User: The target is cold shock protein CspA from Pseudomonadota: METGTVKFFNAQKGFGFITPDAGGKDLFVHISQVRGGAPLQDNQRVQYQSQQGKKGPEAANVSPV

The starting antibody Fv, numbered sequentially along each chain, is: VH: QVQLQESGPGLVKPSQTLSLTCSFSGFSLTDDDASVGWIRQPSGKGLEWLAHIDSEDEKYYNPSLKSRLTISKDTSKNQVSLKITSVTAADTAVYFCARADFGTNMFASWGQGTLVTVSS VL: DIQMTQSTSSLSASVGDRVTITCRASQSRIILLNWYQQKPGKAVKLLIYWTDNLESGVPSRFSGSGSGTDYTLTISSLQQEDFATYFCQQGLSEPLTFGQGTKLEIK

Reply: Every structure and outcome here reflects a computed prediction of the interface, not a laboratory measurement.

User: What does VH G103Q + VL I30Q do?

Reply: The pair is predicted to be harmful. VH G103 in CDR-H3 only grazes target K13 and F15, and VL I30 in CDR-L1 has no consistent contact. With both glutamines the binder cannot be placed reliably, and neither can be singled out.

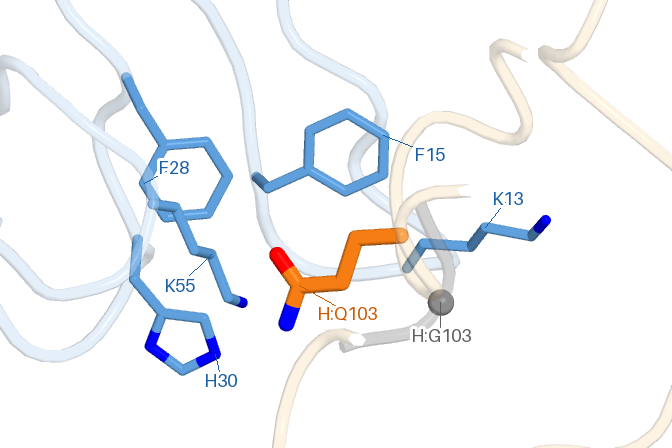
VH G103Q, with the old residue in gray, the new in orange, and target K13, F15, F28, H30 and K55 in blue. The close-ups each come from a single predicted structure, whose polar contacts are dashed; the description keeps to bonds found in a majority of the models.

User: What about VH T104F?

Reply: It is predicted to be harmful. This CDR-H3 threonine rests against target F15, while phenylalanine leaves the binding mode uncertain. The ring may be too large for the space.

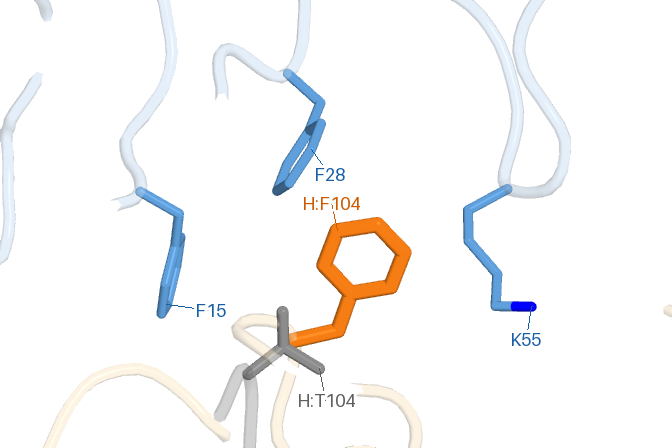
VH T104F with target F15, F28 and K55.

User: And VH M106E?

Reply: This substitution is predicted to be very helpful, and the variant becomes the incumbent. In CDR-H3, methionine merely brushes target K55, whereas glutamate forms a salt bridge with it. VH D101 already pairs with that lysine, so a second negative charge plausibly suits the site. Elsewhere, VL D52 settles against target K25, and VL L92 gains contact with target F15 and a backbone hydrogen bond to target K13.

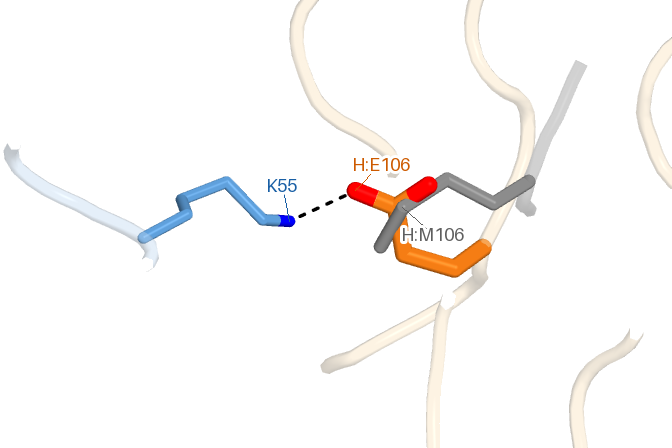
VH M106E with target K55.

User: How does VL I30A + L32A fare?

Reply: The variant is predicted to be harmful. In the incumbent's CDR-L1, I30 lies against target K7 and F8, and L32 against target F15 and F17. The alanines keep only target K7 and F17, respectively, probably because methyl groups cover too little of this aromatic surface.

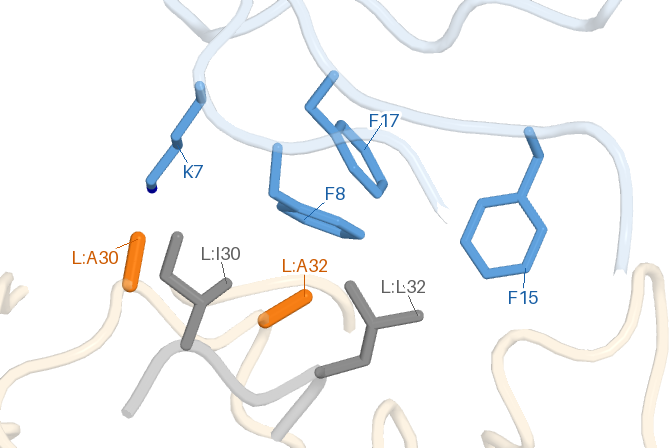
VL I30A + L32A with target K7, F8, F15 and F17.

User: What happens with VH D33Y?

Reply: Tyrosine here is predicted to be harmful. The CDR-H1 aspartate has no stable contact in the incumbent, and the new ring only skims target K54. VL L92 also loses target F15, but the local contacts offer no clear explanation.

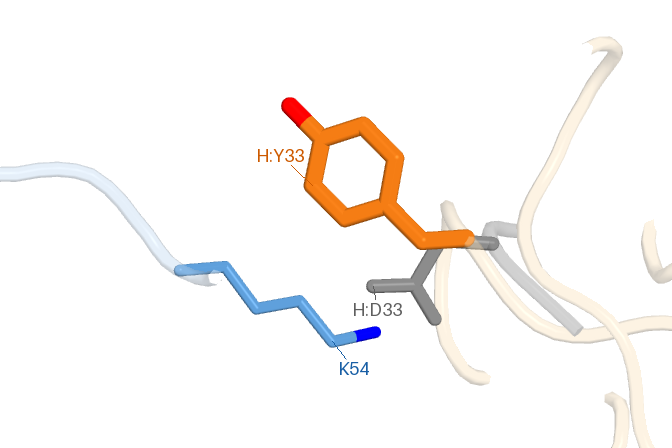
VH D33Y with target K54.

User: And VH T104V + VL L92S?

Reply: Together they are predicted to be very harmful. In the incumbent, both residues touch target F15, and VL L92 in CDR-L3 also covers target F8. The variant has no dependable placement. Valine removes a hydroxyl and serine removes hydrophobic bulk, and either loss could matter.

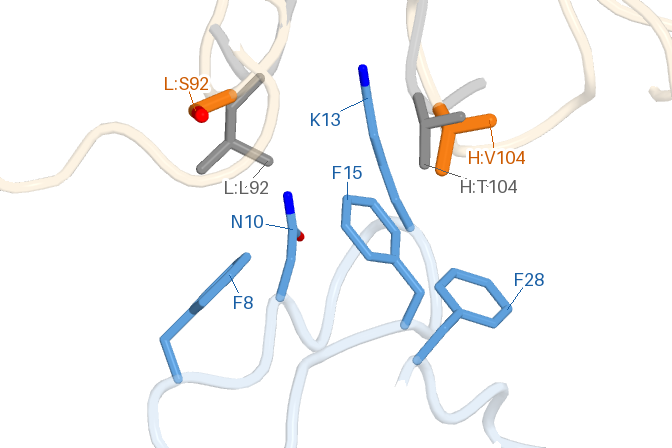
VH T104V + VL L92S with target F8, N10, K13, F15 and F28.

User: What about VL D52S + E94N?

Reply: This combination is predicted to be very harmful. In CDR-L2, serine keeps the backbone hydrogen bond to target K25 but loses the packing against it. In CDR-L3, asparagine gives up the salt bridge to target K13, and VL L92 slips off target F15. Removing two negative charges beside lysines is a likely cause.

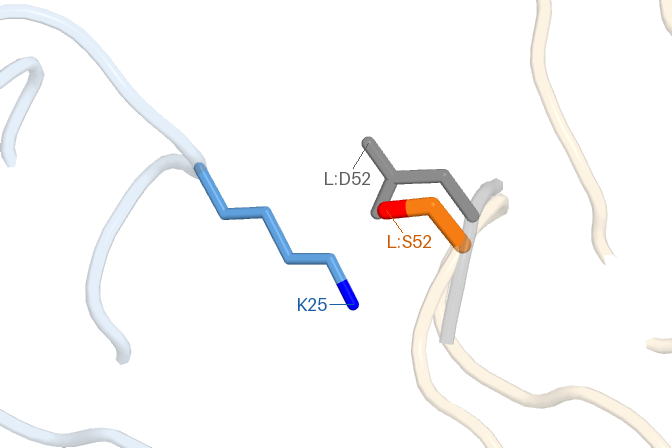
VL D52S with target K25.

User: What does VL L32F do?

Reply: It is predicted to be very harmful. Leucine fits against target F15 and F17, but with phenylalanine no convincing arrangement emerges. Although aromatic rings often pair well, a larger, rigid side chain may not fit here.

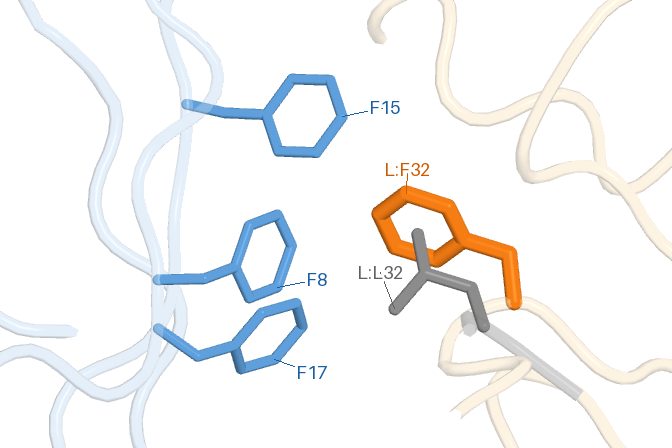
VL L32F with target F8, F15 and F17.

User: How about VH F107I + VL E94N?

Reply: The pair is predicted to be harmful. Neither residue at VH 107 in CDR-H3 steadily touches the target, while VL N94 again lacks the salt bridge to target K13. VH Y60 and F102 gain contacts with that lysine, but VL L92 loses its hold on target K13 and F15. Both variants containing VL E94N fall behind, which suggests the charge matters, though neither isolates it.

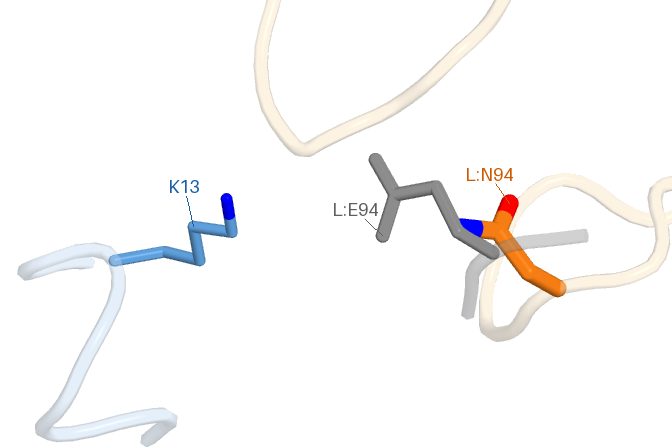
VL E94N with target K13.

User: And VL D52Q?

Reply: Glutamine is predicted to be harmful. Aspartate lies against target K25 and makes a backbone hydrogen bond to it, whereas glutamine hardly meets it. VL L92 loses target F15 too. A short, acidic side chain seems to suit this lysine better.

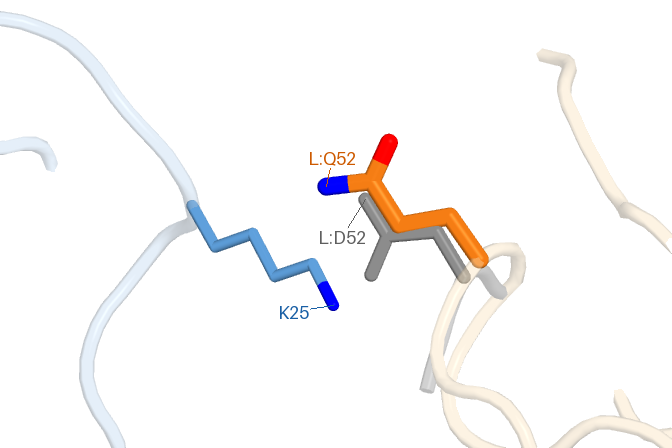
VL D52Q with target K25.

User: What does VH T104F do now that VH M106E is present?

Reply: Against this incumbent it is predicted to be very harmful. Threonine's contact with target F15 again gives way to an uncertain complex, so the added salt bridge apparently cannot offset the ring.

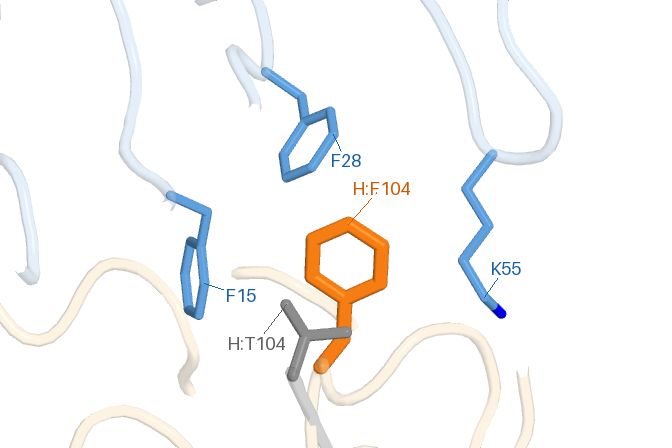
VH T104F with target F15, F28 and K55.

User: What about VH F102R + G103Y?

Reply: This variant is predicted to be helpful and becomes the incumbent. Where glycine offered little, VH Y103 presses against target K13, F15, F28 and H30, and hydrogen bonds to that histidine. VH R102 gives up phenylalanine's contacts with target K54 and K55 and only grazes target K13. VH T104 gains target F17 and F28, while VL L92 loses its links to target K13 and F15. The tyrosine's broad coverage may outweigh the losses, but the two substitutions are not separated here.

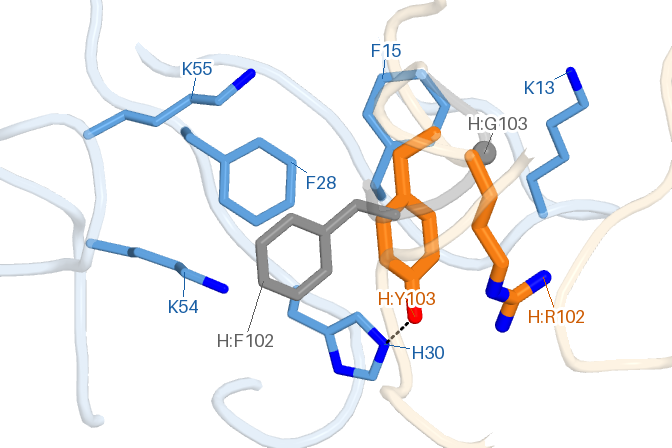
VH F102R + G103Y with target K13, F15, F28, H30, K54 and K55.

User: And VH D101E + T104I?

Reply: These are predicted to be very harmful together. The CDR-H3 aspartate's salt bridge to target K55 fades to a glancing contact with glutamate, and isoleucine keeps target F17 and F28 but loses F15. VH E106 moves against target K55, yet VH Y103, VL L32 and VL D52 lose packing with target K13, F8 and K25, respectively. The larger side chains may disturb a close fit.

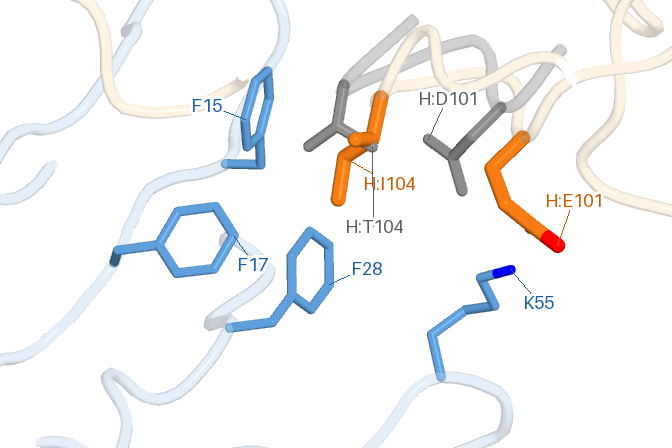
VH D101E + T104I with target F15, F17, F28 and K55.

User: How does VL R29V fare?

Reply: It is predicted to be helpful and is carried into the incumbent. Neither arginine nor valine at this CDR-L1 position has a lasting target contact, but nearby VL I31 now reaches target F17. The effect may be indirect, through loop shape or less positive charge near a lysine-rich surface.

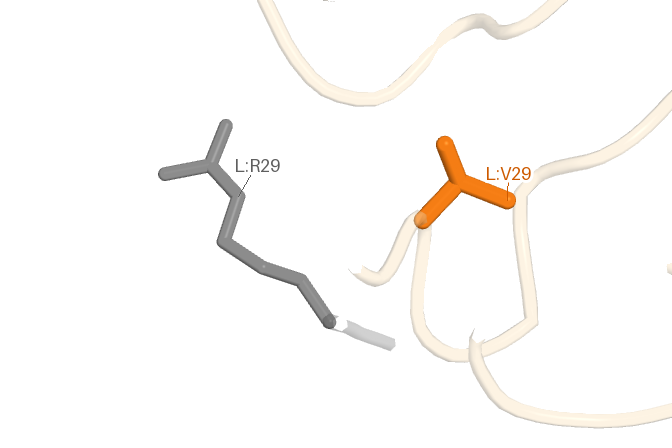
VL R29V, with the old binder laid onto the new pose.

User: What happens with VL L32Y?

Reply: The substitution is predicted to be very harmful. Leucine now touches target F8, F15 and F17. Tyrosine keeps only the first two, and VH T104 loses target F28. As with phenylalanine, a ring seems to fit poorly where leucine sits.

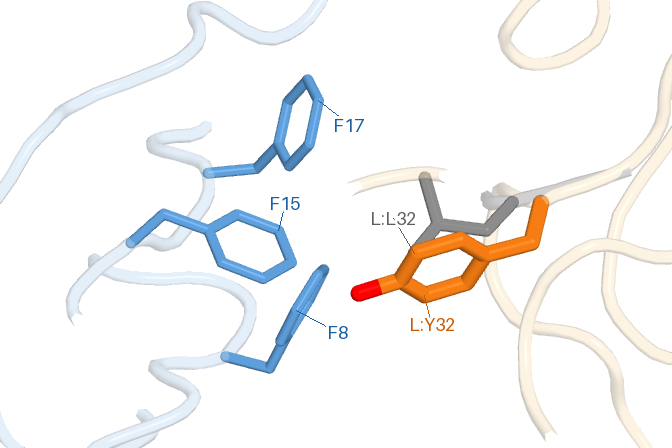
VL L32Y with target F8, F15 and F17.

User: And VH R102T?

Reply: It is predicted to be harmless, with about the same result, so the incumbent stays. Both side chains only brush target K13, which suggests that arginine itself contributes little.

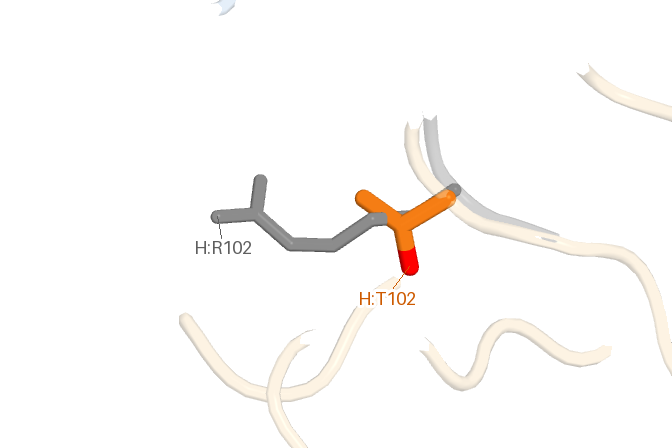
Close-up of VH R102T.

User: What does VH Y103D do?

Reply: Aspartate here is predicted to be harmful. It keeps target F15 but loses tyrosine's contacts with target K13, F28 and H30. It forms a salt bridge to target K55 while VH E106 loses its own, so the variant seems to surrender aromatic coverage for no net gain in charge pairing.

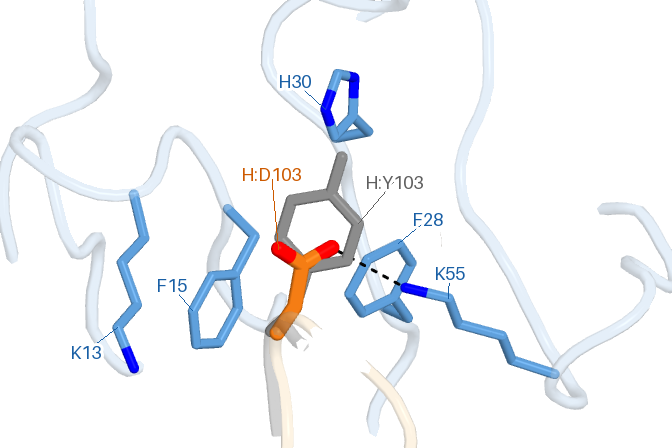
VH Y103D with target K13, F15, F28, H30 and K55.

User: Which design is best overall?

Reply: It carries VH F102R + G103Y + M106E and VL R29V, and is predicted to be far better than the start, with a confidently modelled interface: VH: QVQLQESGPGLVKPSQTLSLTCSFSGFSLTDDDASVGWIRQPSGKGLEWLAHIDSEDEKYYNPSLKSRLTISKDTSKNQVSLKITSVTAADTAVYFCARADRYTNEFASWGQGTLVTVSS VL: DIQMTQSTSSLSASVGDRVTITCRASQSVIILLNWYQQKPGKAVKLLIYWTDNLESGVPSRFSGSGSGTDYTLTISSLQQEDFATYFCQQGLSEPLTFGQGTKLEIK

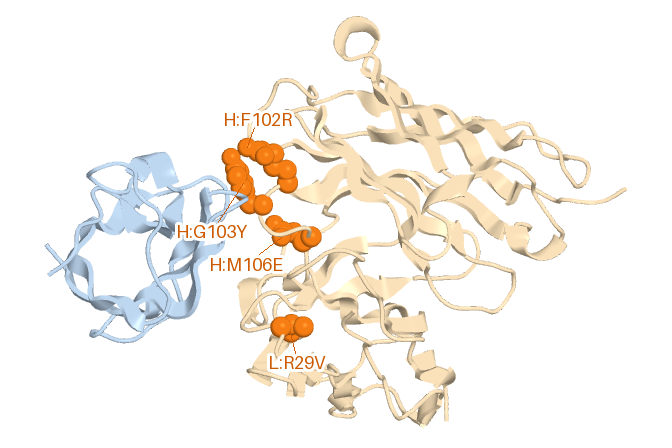
The final complex, with the target in pale blue, the binder in pale orange and side chains that differ from the start as orange spheres.

User: What does this target want from a binder?

Reply: The predictions favor closely fitted cover for target F8, F15, F17 and F28. That means tyrosine at VH 103, which also hydrogen bonds to target H30, a small threonine at VH 104, aliphatic side chains at VL 30 to 32, and tryptophan at VL 50, though no variant tests VL 31 or 50.

Around that patch, they favor acidic residues facing the target's lysines: VH D101 and E106 for K55, VH D33 for K54 (a salt bridge in the final model), VL D52 for K25 and VL E94 for K13. Valine is preferred to arginine at VL 29, and VH 102 accepts arginine or threonine.

They argue against rings at VL 32 or VH 104, trimming VL 30 and 32 together to alanine, neutralizing those acidic residues, and trading VH Y103 for another acid.